Substitutions in a minibinder against a Serratia membrane protein

The target was a membrane protein from Serratia, or possibly one domain of it: MDDNMKIPALFISTLLLSSCIQASQTYPKDVSEYLKNADDCQYLSGEWDSTLPIKRQREIEKEINSTCNNAEKQKEKLNTKYQKDKNILKAINAYDF

The starting design was an 85-residue minibinder: LRELVEEAYRQITSRVEFKSEEGKRRLYELLVKLVEAEDLDAAVREILERARPYIPSAGNYLLFEYMVKDLARKVEAERRAAAAQ

Predicted structure:
């Protein structure tokens, strides 16, 4: 009971449960997970700069390749799965990769 | 400007995997065009579009984008320094 006394968060969930089913809201879960990874990828790419210490440059490069290549694989699957849903296709293809 | 191109080429080809040697040759030509272009923003967009087929990895492509933009900033800085003289 005490751990569930975060009812403000669960309370919002219960109030929205009727619309939370619809608030899964704009996108399916697999699309939402991809969008998060895609955002992380583009954020990491923006941090690279030739003036950074070389060790930091290499760290960013490794993270970019790991995160962005995973997002690319997700995007490929989602383009096939949702090929008839123009709103989802527009969202998943909004990134520069 | 010649040194900027050579430095950028070495950085990019050592860190970004290109699909072919043709891709690397085209990169060099595009970098030369970029540092000579009057509209650097347009030149960056063109090189990104033209290089896309040669860089299959999404991670490498986005890294490439930031390396090219870094070069453009250096070119812009050199142009400002020259104009101030």
């Amino acid at each position: 009971m005490d751990d569930n006394m975060k009812i403000p968060a669960l309370f919002i969930s219960t109030l929205l449960l009727s619309s939370c089913i619809q608030a899964s809201q704009t996108y399916p879960k697999d699309v939402s997970e991809y969008l998060k990874n895609a955002d992380d990828c583009q954020y990491l790419s923006g941090e690279w700069d030739s003036t950074l210490p070389i060790k930091r440059q290499r760290e960013i490069e490794k993270e970019i390749n790991s995160t962005c290549n995973n997002a690319e694989k997700q995007k490929e699957k989602l383009n096939t799965k949702y090929q008839k849903d123009k709103n989802i296709l527009k969202a998943i293809n909004a990134y520069d990769f | 400007l010649r040194e900027l191109v050579e430095e950028a080429y070495r950085q990019i080809t050592s860190r970004v995997e290109f699909k072919s040697e043709e891709g690397k040759r085209r990169l060099y030509e595009l970098l030369v065009k970029l540092v000579e272009a009057e509209d650097l923003d347009a030149a960056v967009r063109e090189i990104l579009e033209r290089a896309r087929p040669y860089i299959p990895s999404a991670g490498n492509y986005l890294l490439f984008e930031y390396m090219v933009k870094d070069l453009a900033r250096k070119v812009e800085a050199e142009r400002r320094a020259a104009a101030a003289q």

All structures and outcomes described here were predicted by a structural model, and none was verified by measurement.

The site was mostly helical, with loops supplying target Trp48, Ser50 and Phe97. The binder met it chiefly through helix 4. At the start of that helix, binder Ala58, Gly59 and Asn60 hydrogen-bonded to target Glu72, Asn69 and Asn65, respectively. Further along, binder Leu63, Tyr66, Met67 and Asp70 gathered around target Trp48. From helix 1, binder Arg15 formed a salt bridge with target Glu61 and a hydrogen bond with target Gln57. Each design was made from the best design so far and compared with it, and substitutions were carried forward only where stated.

Design 1. Binding after changing glycine 59 to glutamate was predicted to be much weaker. The glycine backbone had hydrogen-bonded to target Asn69, whereas the variant could not be placed reliably on the target. Glycine lets a helix approach its partner closely, so there may have been no room for glutamate.

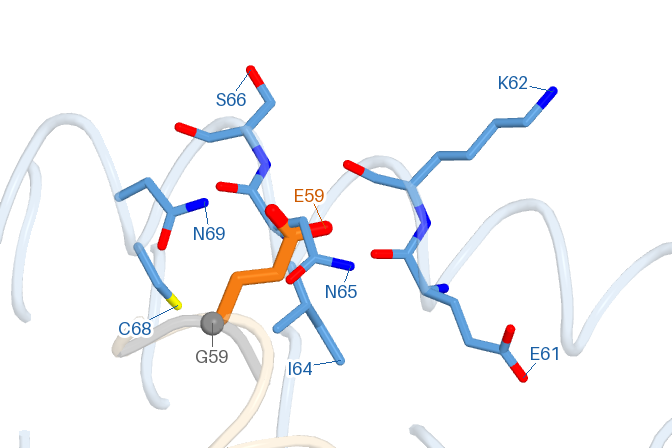
Glycine 59 to glutamate, overlaid on the earlier pose, with the old residue in gray, the new side chain in orange and target residues, including Asn65 and Asn69, in blue. These views use one predicted model apiece and draw its polar contacts as dashes; the text counts only contacts that most of the models share.

Design 2. With tyrosine 66 changed to glutamate, the binder was expected to bind the target better. Tyrosine had lain against target Ser45, Gly46 and Trp48, and glutamate kept only Ser45. Elsewhere, binder Gln11 reached target Trp48 and binder Leu62 reached target Cys68, while binder Asp70 stopped packing against target Ser50. The gain may have come from this resettling of the interface. This became the best design so far.

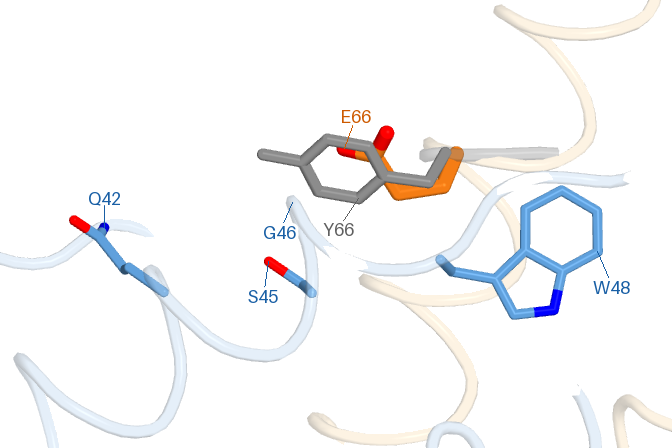
Tyrosine 66 to glutamate, beside target Ser45, Gly46 and Trp48.

Design 3. Changing glutamate 66 to aspartate made the modelled interaction suffer badly. Glutamate had rested against target Ser45, but aspartate gave no dependable arrangement of the complex. Both carry a negative charge, so the cause may have been aspartate's shorter reach or its poorer fit within a helix.

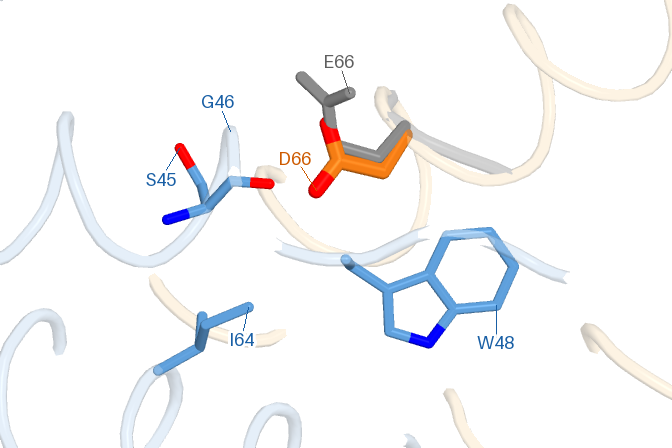
Glutamate 66 to aspartate, overlaid on the earlier pose near target Ser45 and Trp48.

Design 4. After changing glutamine 11 to leucine, leucine 63 to lysine and glutamate 66 to tryptophan, predicted binding was weaker. Binder Leu11 only grazed target Trp48, and binder Lys63 left that ring for target Ile64 while staying against target Glu61. Binder Trp66 touched target Trp48 and hydrogen-bonded to the backbone of target Ser45. Binder Asn60 lost its backbone bond to target Asn65, and binder Arg52 replaced binder Leu62 against target Phe97. No one substitution could be blamed.

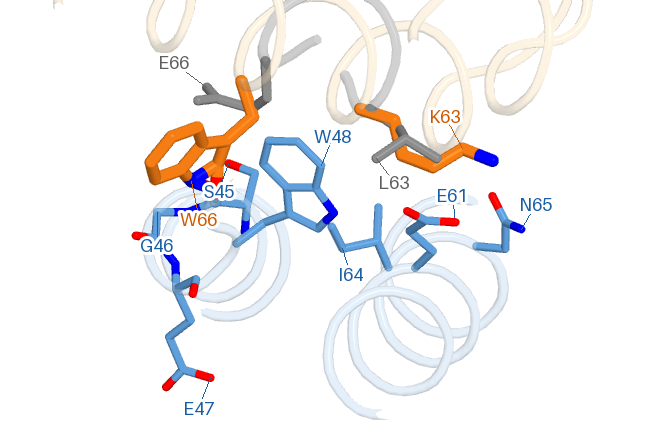
Glutamate 66 to tryptophan and leucine 63 to lysine, with target Ser45, Trp48, Glu61 and Ile64.

Design 5. Given the substitution of methionine 67 to asparagine, the binder was expected to bind worse. Both side chains touched target Trp48, although binder Gln11 lost its contact with that residue. A flexible, nonpolar methionine probably covered the tryptophan ring better than a short, polar amide could.

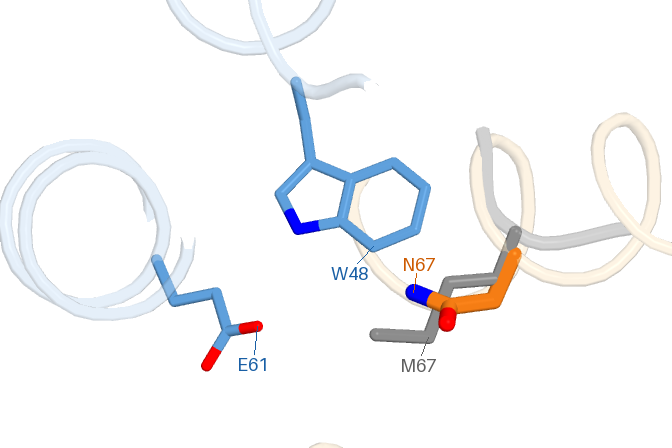
Methionine 67 to asparagine, with target Trp48 and Glu61.

Design 6. When glutamate 65 was changed to glutamine, the computed interaction benefited. Glutamate had made no lasting contact with the target, whereas glutamine hydrogen-bonded to target Asp96, and binder Leu62 also settled against target Ser45. The amide can donate a hydrogen bond, which a charged carboxylate cannot, and removing a negative charge near an aspartate may also have helped. This became the best design so far, carrying Gln65 and Glu66.

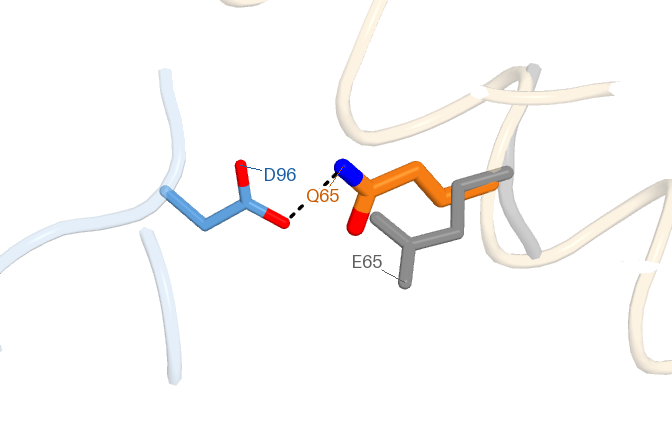
Glutamate 65 to glutamine, beside target Asp96.

Design 7. Binding after changing arginine 52 to valine, serine 57 to asparagine and asparagine 60 to serine was predicted to be far weaker, and no trustworthy complex emerged. Binder Arg52 and Ser57 had only brushed the target, but binder Asn60 had made two kinds of hydrogen bond, backbone and side chain, to target Asn65. That made position 60 a plausible cause, though it was not tested alone.

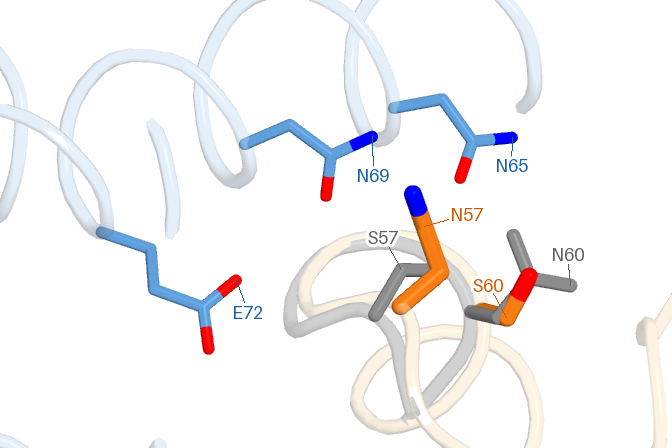
Serine 57 to asparagine and asparagine 60 to serine, overlaid on the earlier pose near target Asn65, Asn69 and Glu72.

Design 8. With arginine 15 changed to tyrosine, the binder was expected to bind much worse. Tyrosine hydrogen-bonded to target Arg58 and removed the positive charge beside it, but gave up the salt bridge to target Glu61 and the bond to target Gln57. Binder Asn60 also lost a hydrogen bond to target Asn65. Arginine's partnerships apparently outweighed any repulsion.

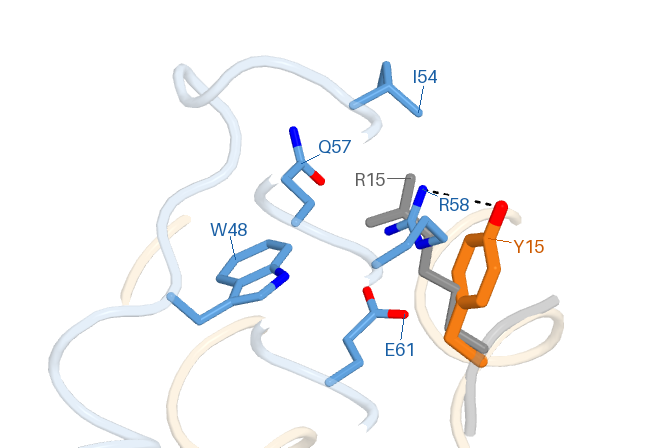
Arginine 15 to tyrosine, with target Gln57, Arg58 and Glu61.

Design 9. The modelled interaction between the target and the aspartate 70 to tyrosine variant suffered. Aspartate had touched target Trp48 and hydrogen-bonded to target Ser50, despite the like charge of nearby target Asp49. Tyrosine merely leaned on that serine, and binder Gln11 drew away from target Trp48. This loop seemed to suit a small polar partner better than a bulky ring.

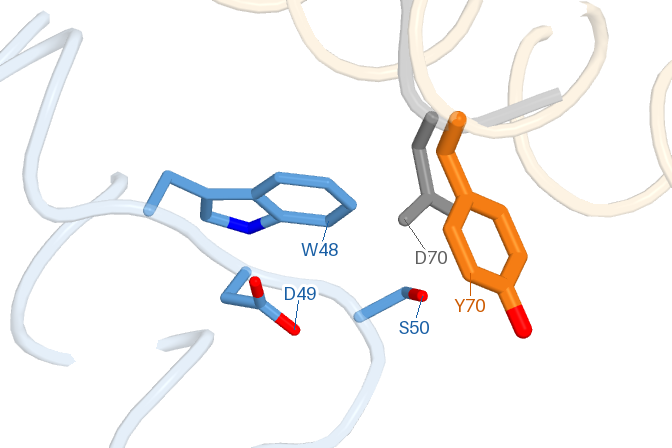
Aspartate 70 to tyrosine, with target Trp48, Asp49 and Ser50.

Design 10. After changing leucine 62 to tyrosine, glutamate 66 to serine and aspartate 70 to serine, predicted binding was about the same. Binder Tyr62 kept leucine's contacts with target Cys41, Ser45, Cys68 and Phe97 and added a hydrogen bond to the backbone of target Asp96. Binder Ser66 bonded to the backbone of target Ser45, and binder Ser70 to target Asp49 and Ser50, while binder Arg73 gained a salt bridge with target Asp49. The new polar contacts perhaps only repaid the cost of displacing water, and the substitutions were not kept.

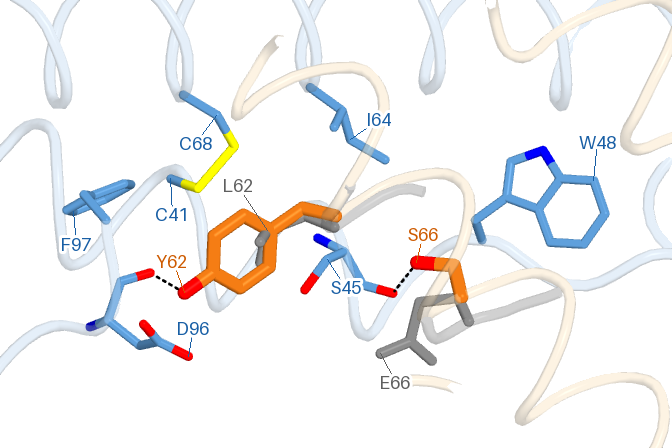
Leucine 62 to tyrosine and glutamate 66 to serine, with target Cys41, Ser45, Trp48, Cys68, Asp96 and Phe97.

Design 11. Given arginine 15 to glutamate, tyrosine 61 to asparagine and aspartate 70 to glutamine, the binder was expected to bind far worse. Binder Glu15 formed a salt bridge with target Arg58 but faced the like charge of target Glu61. Binder position 61 stayed marginal, binder Gln70 hydrogen-bonded to target Asp49 instead of Ser50, and binder Asn60 lost a bond to target Asn65. Design 8 suggested that losing the arginine contributed.

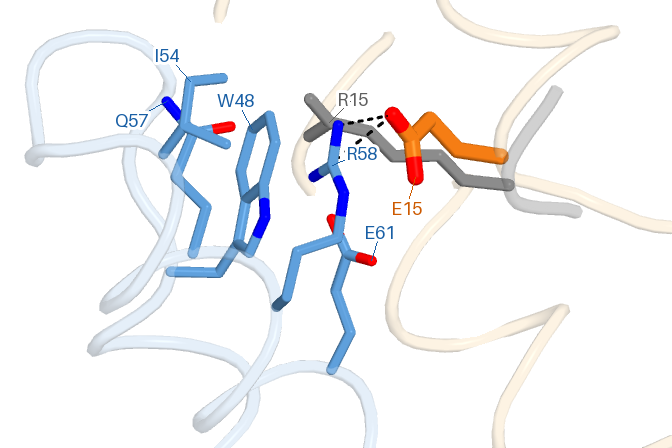
Arginine 15 to glutamate, with target Gln57, Arg58 and Glu61.

Design 12. With arginine 15 changed to methionine, arginine 52 to alanine and aspartate 70 to tyrosine, the computed interaction suffered greatly. The binder's placement was too uncertain to reveal new contacts. Methionine could not replace the salt bridge to target Glu61, and binder Tyr70 had already been unfavorable alone, so several losses may have combined.

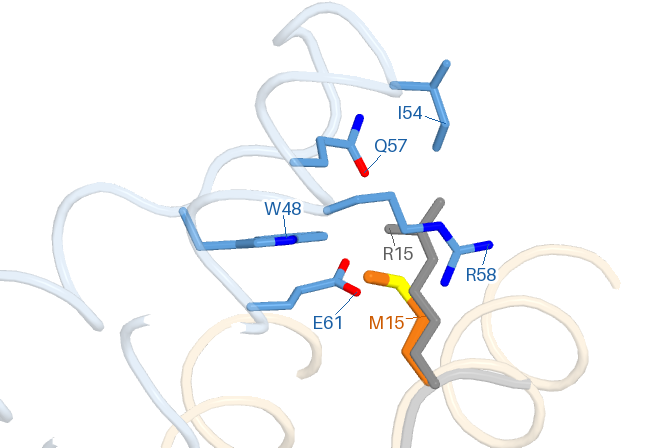
Arginine 15 to methionine, overlaid on the earlier pose near target Gln57, Arg58 and Glu61.

Design 13. Binding after changing arginine 15 to isoleucine, serine 57 to histidine and alanine 58 to phenylalanine was predicted to be much weaker, with no reliable bound position. Binder Ala58 had nestled against target Cys68, Glu72 and Phe97, its backbone bonding to target Asn69 and Glu72. Crowding there and the loss of binder Arg15 were both possible causes.

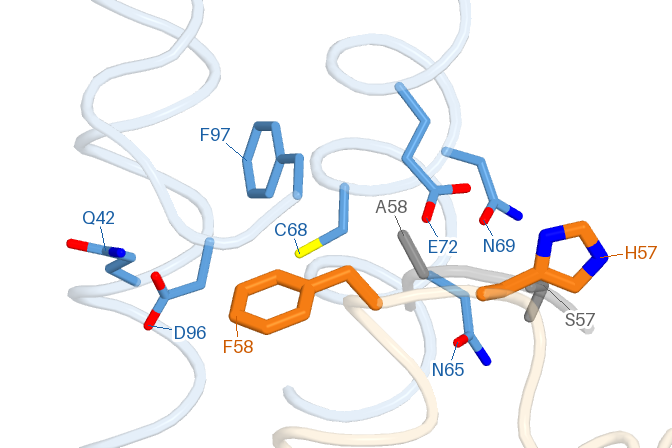
Alanine 58 to phenylalanine and serine 57 to histidine, with target Cys68, Asn69, Glu72 and Phe97.

Design 14. Given alanine 58 to phenylalanine alone, the binder was expected to bind far worse. Again it found no convincing position, so this substitution was enough to disrupt the modelled complex. The space among target Cys68, Glu72 and Phe97 probably admitted a methyl group but not a ring, which would have pushed the binder's backbone away from its hydrogen-bond partners.

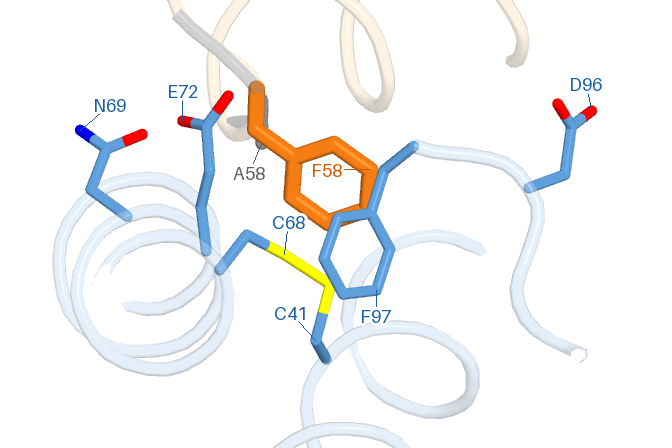
Alanine 58 to phenylalanine, overlaid on the earlier pose near target Cys68, Glu72 and Phe97.

Design 15. The modelled interaction with the glutamate 66 to phenylalanine variant suffered severely. Phenylalanine kept the contact with target Ser45 and added target Gly46, while binder Asp70 packed against target Ser50 again. This partly recreated the arrangement seen with the original tyrosine, but the contacts did not explain so large a loss.

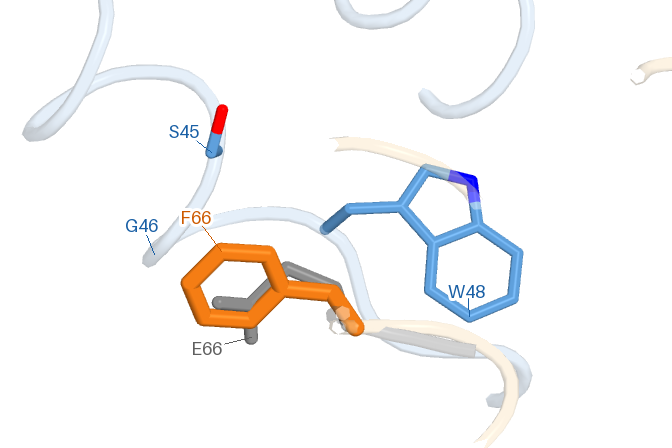
Glutamate 66 to phenylalanine, with target Ser45, Gly46 and Trp48.

Design 16. After changing leucine 63 to lysine, predicted binding was far weaker, and the complex was poorly defined. Leucine had lain against target Trp48 and Glu61. Although lysine might have paired with that glutamate, nonpolar packing seemed to matter more. The same substitution had accompanied a smaller loss in design 4, where other binder residues differed.

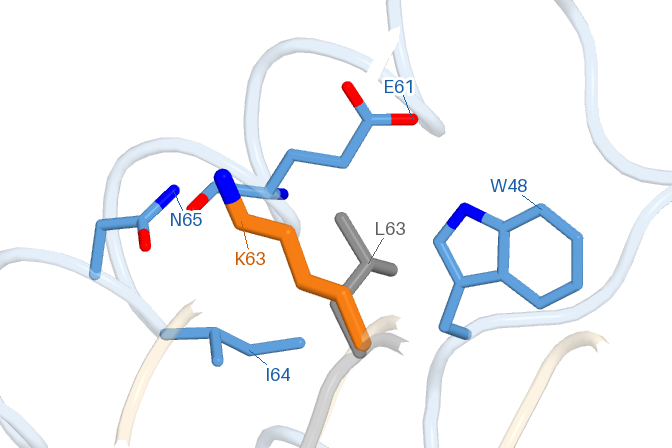
Leucine 63 to lysine, overlaid on the earlier pose near target Trp48, Glu61 and Ile64.

Design 17. With glutamine 11 changed to phenylalanine, arginine 52 to leucine and leucine 63 to asparagine, the binder was expected to bind much worse. Binder Gln11 and Leu63 had both touched target Trp48, and the variant's contacts could not be assigned with confidence. A polar residue at position 63 was a likely contributor, though its share was not isolated.

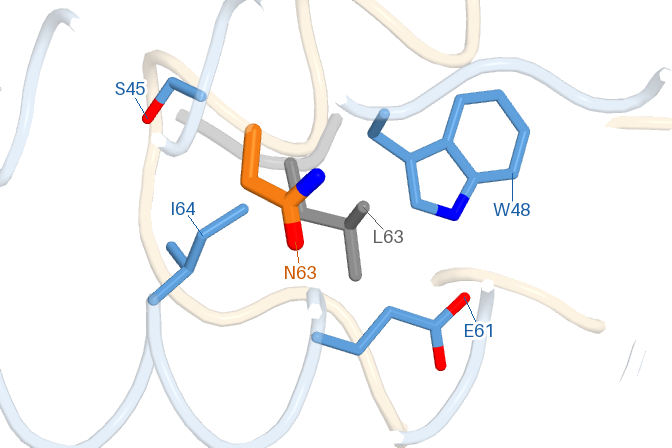
Leucine 63 to asparagine, with target Trp48, Glu61 and Ile64.

Design 18. When leucine 1 was changed to methionine, glutamine 11 to glutamate and arginine 26 to lysine, the computed interaction benefited. Binder positions 1 and 26 had no persistent target contact before or after, and position 11 lost its contact with target Trp48. The contacts therefore did not explain the gain, but they suggested that the Gln11 contact had been dispensable. All three substitutions were kept in the best design so far.

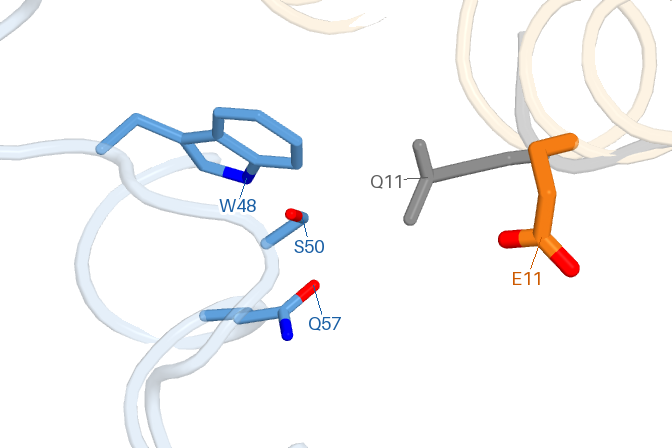
Glutamine 11 to glutamate, with target Trp48, Ser50 and Gln57.

Design 19. Binding after changing arginine 15 to histidine was predicted to be much weaker. Histidine hydrogen-bonded to target Arg58 and Glu61, but the salt bridge and the bond to target Gln57 disappeared, as did a bond from binder Asn60 to target Asn65. Shorter and mostly uncharged, histidine probably lacked arginine's combination of reach and charge.

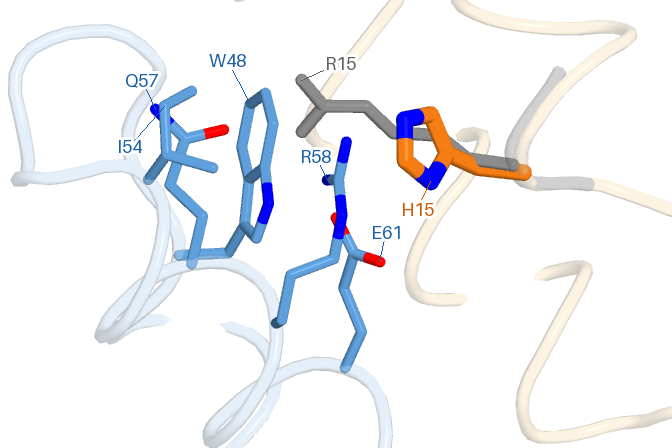
Arginine 15 to histidine, with target Gln57, Arg58 and Glu61.

The best design overall was design 18: MRELVEEAYREITSRVEFKSEEGKRKLYELLVKLVEAEDLDAAVREILERARPYIPSAGNYLLFQEMVKDLARKVEAERRAAAAQ

It differed from the start at binder Met1, Glu11, Lys26, Gln65 and Glu66. It was predicted to bind far better than the starting design, with a confidently modelled interface.

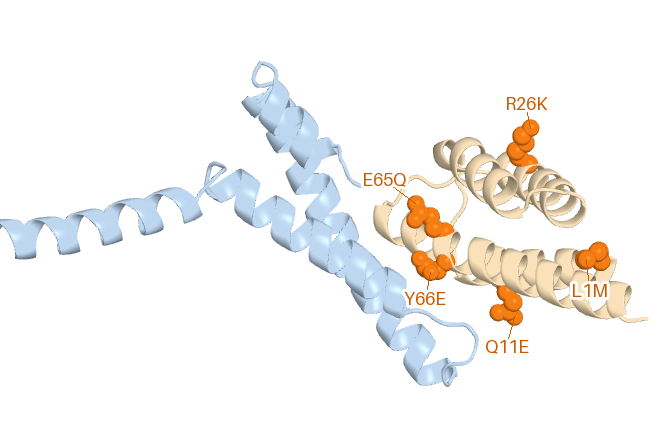
The final complex, with the target in pale blue, the binder in pale orange and side chains differing from the start as orange spheres.

Taken together, the predictions favored a binder whose helix 4 began close against the target, with small residues at Ala58 and Gly59 bonding through their backbones to target Asn69, and binder Asn60 bonding to target Asn65. The helix then supplied nonpolar packing, from binder Leu62 against target Cys41, Cys68 and Phe97, and from binder Leu63 and Met67 against target Trp48. Around these, the predictions favored binder Arg15 for target Gln57 and Glu61, binder Gln65 for the backbone of target Asp96, binder Glu66 beside target Ser45, and a small polar residue at binder position 70 for target Ser50.

On the binder, the predictions argued against replacing Arg15, enlarging positions 58 or 59, making positions 63 or 67 polar, placing aromatic rings at 66 or 70, and shortening Glu66 to aspartate. Additional contacts alone did not guarantee stronger predicted binding.